The starting design is a 78-residue minibinder with four helices, set against a site made mostly of loops on an NlpC/P60 family protein from Solirubrobacterales.

Starting design: QNYKMYFNAFRNFMKERGEGDYFEKHRDDIEDLFKKAVKAGSDEEVHRLFVDFIKAKGGKNPKQLFKDFMKDLHRHYL

Target: MRTTNGVRAKRYKGTTVDGRTAYFARVPLAAPAQVQNAVIAANKIVGKPYKWGGGHARVEDSGYDCSGTVSYALIGAQLLDAPLSSYEFDDAWKTGEAGTGQWMTVYGNDSHAFAIIAGLRLDTSAAYDKGGLKGPQWRPNNRKDADDFVATHPAGL

The two are predicted to dock like this:
Amino acid sequence: MRTTNGVRAKRYKGTTVDGRTAYFARVPLAAPAQVQNAVIAANKIVGKPYKWGGGHARVEDSGYDCSGTVSYALIGAQLLDAPLSSYEFDDAWKTGEAGTGQWMTVYGNDSHAFAIIAGLRLDTSAAYDKGGLKGPQWRPNNRKDADDFVATHPAGL
Amino acid sequence: QNYKMYFNAFRNFMKERGEGDYFEKHRDDIEDLFKKAVKAGSDEEVHRLFVDFIKAKGGKNPKQLFKDFMKDLHRHYL
């Protein structure tokens, strides 16, 4: 594929607007606009703390939980209208189709949610990310336990 | 972090399902559970804290109870 390297979100270390260290993702300029917007949105919240219930009662929050983080990226991409819980990111979420997507995959189960967006993991958990920061963060690898989640993707992505 | 919304939500949830006596029996320990949960660093930690608590205190179906509580919490409070 001629543009395969231009279709991946590449992680880089930076500083949030309020001075915290975080890992950001370079926007994959060859990706569909919705994918680019999801990356742009997630970059606004990486480095914020984990907060149980964060990102649900208010989309702009001081911290985010797992499903609040995934929801934030999808809302910014105009793929979701309001935050969902981790168990709503299965076959029941309105814009999702079963299985992994070409550009985006959302993983959900009864206790956690995360996403792979343009090959890069967006997750509040540092599981399988040795030395990783807690809270919303771009992470280099999928989880080894991804099979314990239901995978869905936005239609066409 | 303020745990009281979650504590009150759980109290109401347990009362509506007929398990108010279990809640009142363990009220102080449940308060401590939610104080810990709002300080958790991950969703897995919240899940583990809750499930382990219910197991240790003789509650039934701890994983299903957590799932049902989280649905109720999101429907009514989040």
């Amino acid at each position: 594929m001629r543009t395969t390297n231009g279709v991946r979100a590449k992680r880089y270390k930076g500083t949030t607007v309020d001075g915290r260290t975080a890992y950001f993702a370079r926007v994959p300029l060859a990706a569909p606009a919705q994918v680019q917007n999801a990356v742009i949105a997630a970059n606004k919240i990486v480095g914020k703390p984990y907060k149980w219930g964060g990102g649900h009662a208010r989309v702009e929050d001081s911290g985010y939980d797992c499903s609040g983080t995934v929801s934030y990226a999808l809302i910014g991409a105009q793929l979701l209208d309001a935050p969902l819980s981790s168990y709503e990111f299965d076959d029941a979420w309105k814009t999702g189709e079963a299985g992994t997507g070409q550009w985006m995959t959302v993983y959900g189960n009864d206790s956690h949610a995360f996403a792979i967006i343009a090959g890069l993991r967006l997750d509040t958990s540092a599981a399988y990310d040795k030395g990783g920061l807690k809270g919303p963060q771009w992470r280099p690898n999928n989880r080894k336990d991804a099979d314990d989640f239901v995978a869905t993707h936005p239609a066409g992505l | 972090q303020n745990y009281k919304m979650y504590f009150n939500a759980f109290r109401n949830f347990m009362k509506e399902r007929g398990e108010g006596d279990y809640f009142e029996k363990h009220r102080d320990d449940i308060e401590d559970l939610f104080k810990k949960a709002v300080k958790a660093g991950s969703d897995e930690e919240v899940h583990r804290l809750f499930v382990d608590f219910i197991k240790a205190k003789g509650g039934k179906n701890p994983k299903q109870l957590f799932k049902d509580f989280m649905k109720d919490l999101h429907r009514h409070y989040l």

The binder surrounds target W52 with Y6, F34, A37, V38, V46 and M70, drawn from all four helices. On helix 3, D43 meets target Y50 and C66, while E44 forms a salt bridge with target R143. Helix 4 runs past target D110, Y87 and H56.

All structures and effects on binding described here are computed, not measured. Each round mutates the incumbent, the best binder so far.

## Round 1: Y6F

Y6F is computed to be favorable and is kept. On helix 1, tyrosine packs against target W52 and hydrogen-bonds to its backbone; phenylalanine retains only the packing. The hydroxyl's bond may not repay the cost of shedding water.

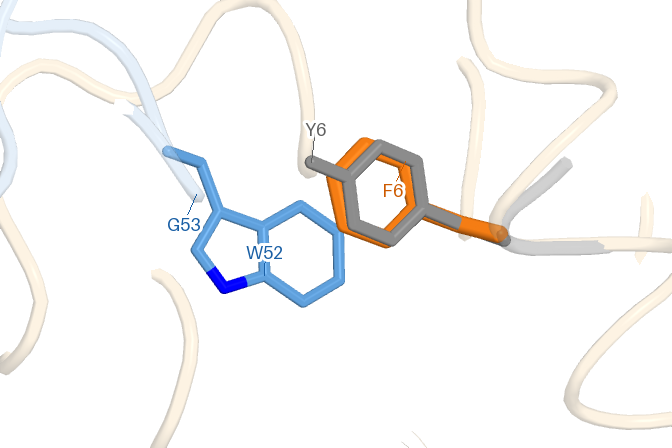
Y6F beside target W52 and G53, with the old side chain gray, the new one orange and target residues blue. Only one of the repeated predictions is pictured each time, with dashes for its possible hydrogen bonds; only those that persist from model to model count as bonds in the text.

## Round 2: F34Y

F34Y brings a large predicted loss and is discarded. Either ring on helix 2 lies against target W52, so the contacts alone offer no explanation. Possibly the hydroxyl fits poorly in these hydrophobic surroundings.

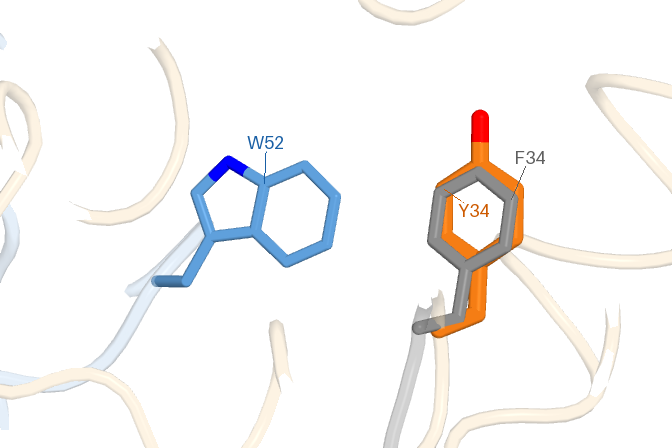
F34Y beside target W52.

## Round 3: A37M

A37M leaves predicted binding about the same, so alanine stays. Both residues contact target W52 from helix 2. Neither the longer side chain nor new packing between binder L78 and target H56 yields a net benefit.

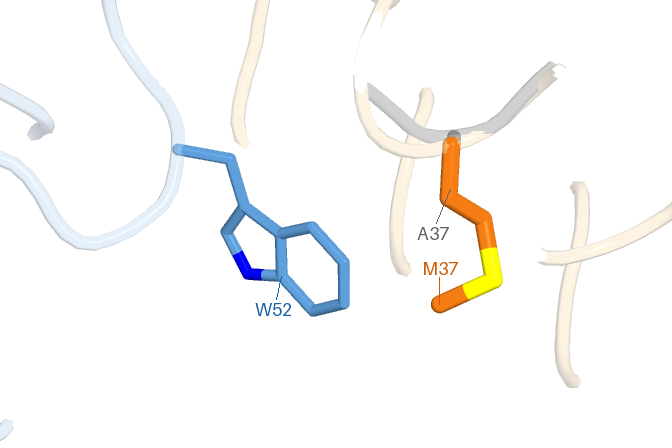
A37M beside target W52.

## Round 4: F66K

With F66K the modelled interaction gets stronger, giving a new incumbent. Phenylalanine on helix 4 only grazes target Y87 and D110, whereas lysine hydrogen-bonds to Y87 and the D110 backbone. A flexible donor seems to suit these polar groups well enough to outweigh the loss of binder K67's salt bridge with D110.

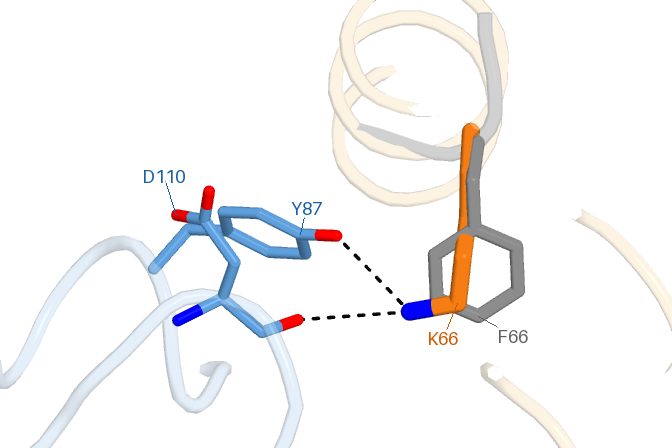
F66K with target Y87 and D110.

## Round 5: M70V

M70V gives a predicted gain and is carried forward. Methionine on helix 4 reaches target W52 and Y87, while valine contacts only Y87. Binder H47 also gains a hydrogen bond to the target D110 backbone, suggesting that the shorter side chain lets its neighbors settle better.

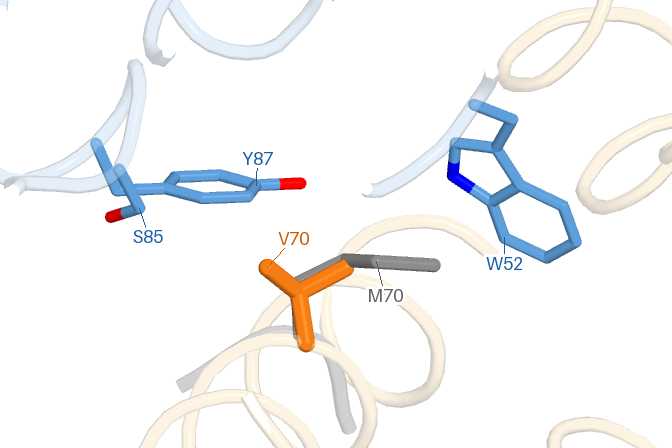
M70V with target W52, S85 and Y87.

## Round 6: G41L

G41L makes predicted binding much weaker and is dropped. This loop glycine brushes target Y50 and K134. Leucine rests against K134, but binder H74 loses a hydrogen bond to target H56, so the substitution may disturb the fit beyond the loop.

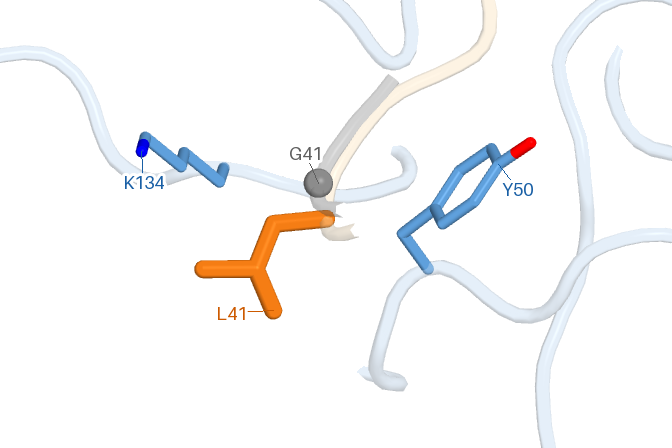
G41L near target Y50 and K134.

## Round 7: Q1W

Q1W is computed to be strongly unfavorable, and the incumbent stands. The N-terminal glutamine has no lasting target contact, and tryptophan merely skims target K51 and A57. Such marginal contacts do not explain the loss.

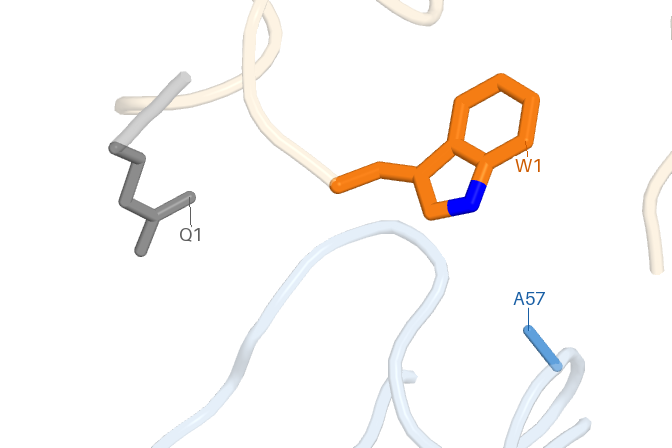
Q1W near target A57, with the old binder overlaid on the new pose.

## Round 8: F34D and S42V

Together, F34D and S42V cause a large predicted loss, and neither is kept. In the incumbent, F34 packs against target W52 and loop residue S42 grazes target Y50; the variant cannot be placed reliably. A charge in the hydrophobic cluster is a plausible cause, but the mutations are not tested separately.

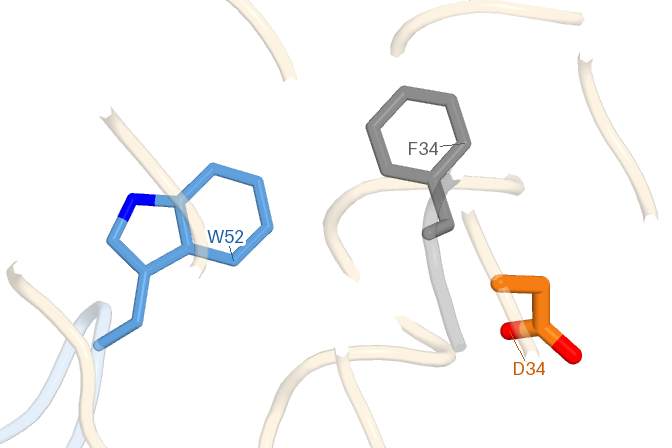
F34D beside target W52, with the variant overlaid on the earlier pose.

## Round 9: D28K and D43S

With D28K and D43S, predicted binding is stronger, and both join the incumbent. Position 28 on helix 2 makes no persistent target contact before or after. Serine at 43 preserves aspartate's packing and hydrogen bonds with target Y50 and C66 while removing a negative charge near target D65. Relief of that repulsion is a likely explanation, though D28K may contribute.

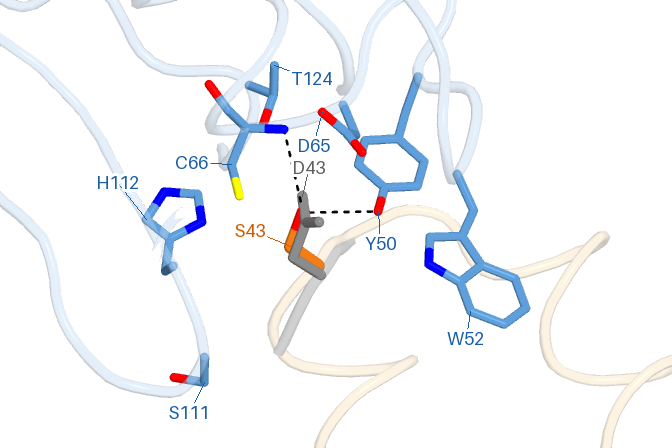
D43S among target residues including Y50, D65 and C66.

## Round 10: H47L

H47L makes the modelled interaction much weaker and is rejected. Histidine on helix 3 lies against target D110 and S111 and hydrogen-bonds to the D110 backbone. Leucine's side chain cannot supply that bond, which may matter, although the variant's placement is too uncertain to show its contacts.

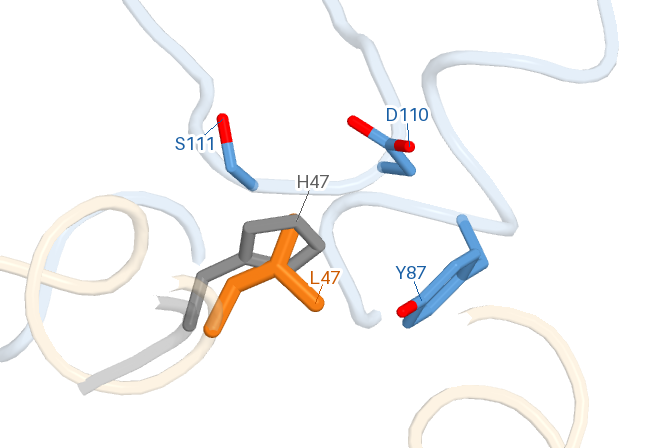
H47L with target Y87, D110 and S111, the variant superimposed on the earlier pose.

## Round 11: G41V

G41V is computed to be roughly neutral, so glycine remains. Valine exchanges glancing contacts with target Y50 and K134 for packing against K134, as leucine does, yet avoids leucine's penalty. Side-chain shape or the changed incumbent could account for the difference.

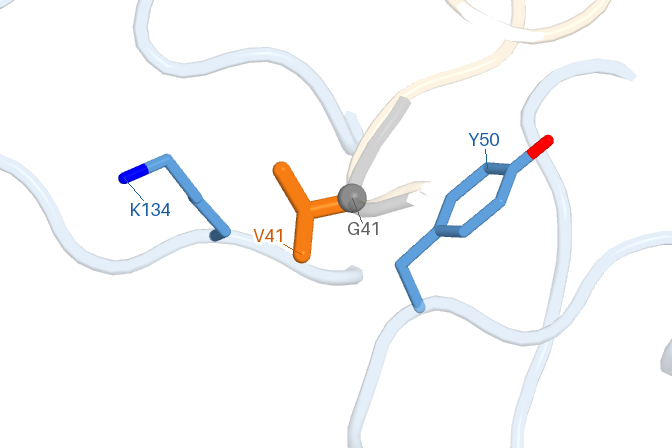
G41V near target Y50 and K134.

## Round 12: V38F and Y77L

V38F with Y77L produces little predicted change, and neither is adopted. Position 38 on helix 2 still packs against target W52, and position 77 on helix 4 still only brushes target A57. Binder L78 loses its backbone hydrogen bond with A57. The mutations may each be neutral or may offset one another.

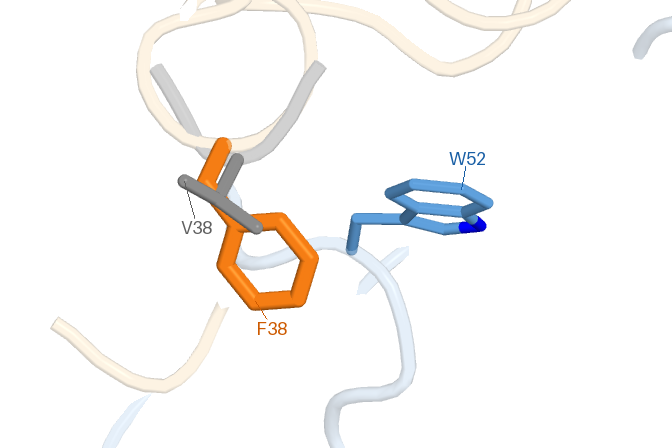
V38F beside target W52.

## Round 13: F6S

F6S leads to a large predicted loss and is discarded. Serine gives up phenylalanine's contact with target W52, and the binder shifts. Binder F50, K71 and H74 find contacts with target W52, Y87 and S85, respectively, but binder K66 loses its hydrogen bonds and K67 its packing against target Y87. The ring at position 6 probably helps hold the whole binder in place.

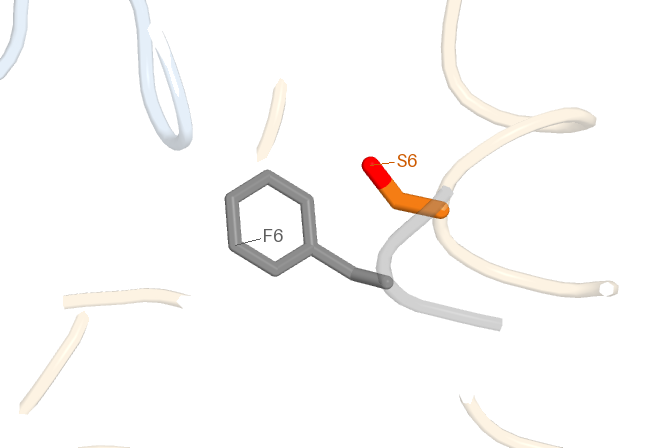
F6S, with the old binder overlaid on the new pose.

## Round 14: H47P

H47P is computed to be strongly unfavorable, so histidine stays. No dependable pose emerges. Like leucine, proline cannot reproduce the hydrogen bond to the target D110 backbone, and it may also distort helix 3.

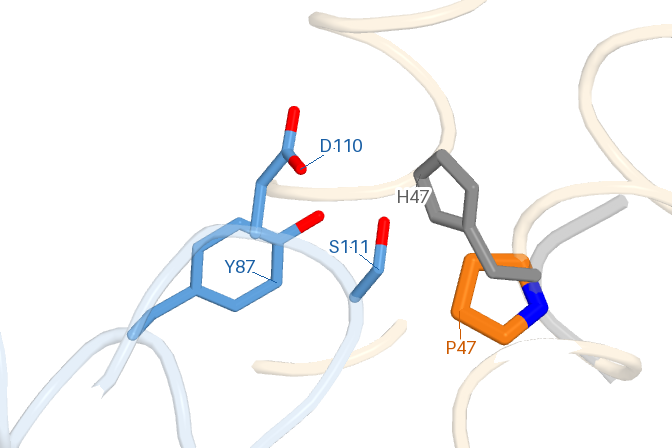
H47P with target Y87, D110 and S111.

## Round 15: F34L

With F34L, predicted binding is much weaker, and the incumbent holds. Leucine still contacts target W52, and binder F50 now does too. Hydrophobic contact alone thus seems insufficient; given the tyrosine result, phenylalanine's particular shape probably matters.

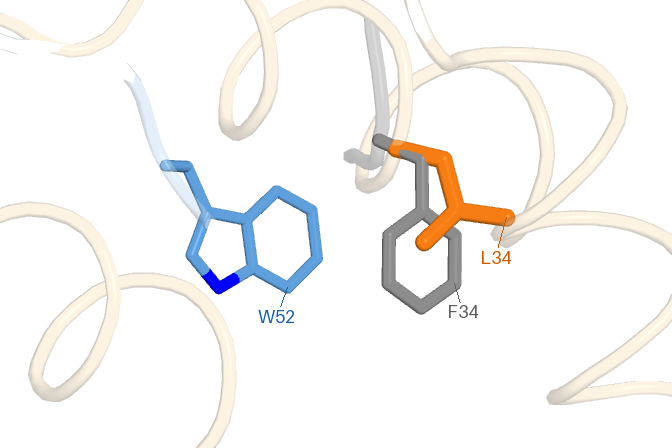
F34L beside target W52.

## Round 16: F6Y and F34M

F6Y and F34M together weaken the modelled interaction and are dropped. Both positions keep their packing against target W52, binder F50 joins them, and Y6 regains its hydrogen bond to the W52 backbone. Reversing round 1 could explain the loss, so methionine's own effect is unresolved.

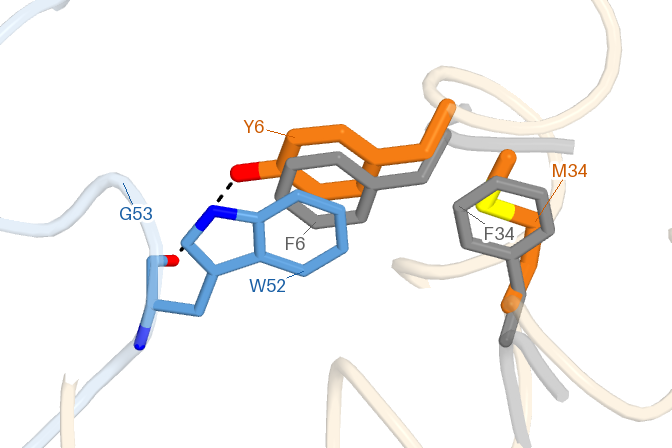
F6Y and F34M with target W52 and G53.

## Round 17: G41W and E44Y

G41W with E44Y gives a large predicted loss, and neither is retained. Tryptophan packs against target K134, which glycine only grazes. Tyrosine just skims target S111, forfeiting glutamate's packing with target S111 and H112 and its salt bridge with R143. The lost charge pair is a reasonable suspect, but bulk at position 41 could also be responsible.

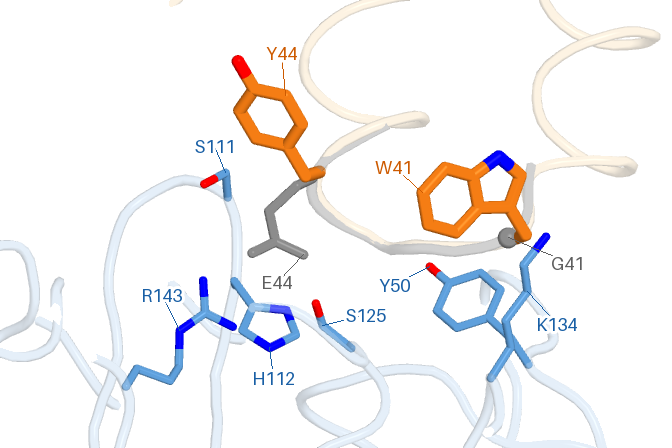
G41W and E44Y with target residues including S111, H112, K134 and R143.

## Round 18: F6L and E44R

F6L with E44R makes predicted binding much weaker, leaving the incumbent unchanged. The variant has no reliable placement. It removes a ring that contacts target W52 and reverses the charge facing target R143; either change, or both, could be costly.

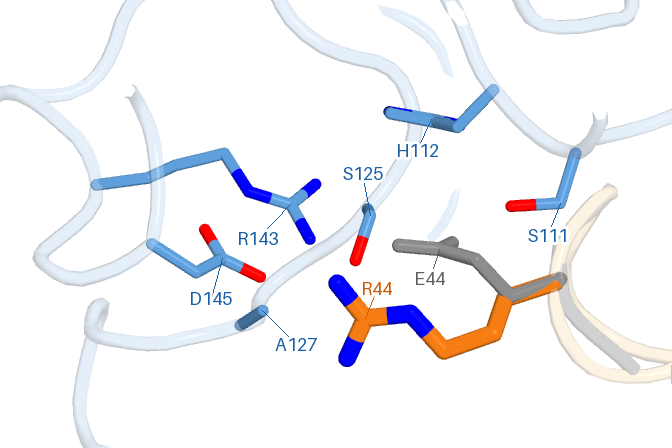
E44R with target residues including S111, H112 and R143, the variant overlaid on the earlier pose.

## The final design

The best design overall carries Y6F, D28K, D43S, F66K and M70V. Its predicted binding is much stronger than that of the starting design, and its interface is modelled with confidence.

Final design: QNYKMFFNAFRNFMKERGEGDYFEKHRKDIEDLFKKAVKAGSSEEVHRLFVDFIKAKGGKNPKQLKKDFVKDLHRHYL

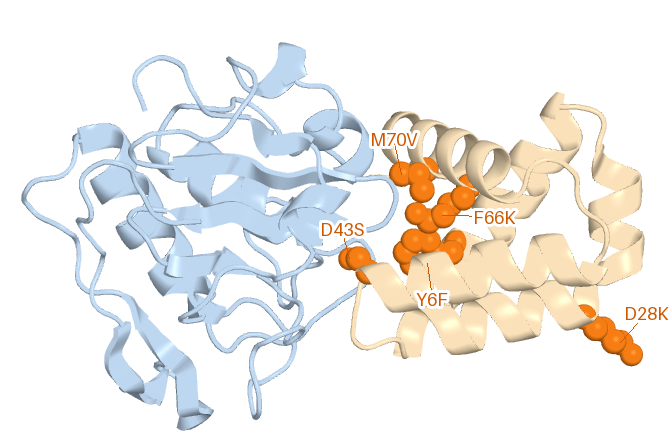
The final complex, with the target pale blue, the binder pale orange and side chains that differ from the start as orange spheres.

## What this target wants from a binder

The predictions favor a hydrophobic cradle for target W52, built from binder F6, F34, A37, V38 and V46. Phenylalanine is preferred at 6 and 34, while variants with more bulk at 37 or 38 offer no predicted gain.

Around this cradle, they favor well-matched polar groups. Helix 3 presents a small, neutral S43 to target Y50 and C66, an acidic E44 to target R143, and H47 as a hydrogen-bond donor to the target D110 backbone. On helix 4, K66 donates hydrogen bonds to target Y87 and D110, and compact V70 rests against Y87. Binder H74 and L78 extend the interface to target H56 and A57, though neither is tested by mutation.

The predictions argue against adding hydroxyls to the rings at 6 and 34, removing those rings, replacing H47 with leucine or proline, and placing leucine at 41 or tryptophan at 1. More tentatively, since the evidence comes from paired mutations, they discourage a negative charge beside target D65 and the loss of the one facing target R143.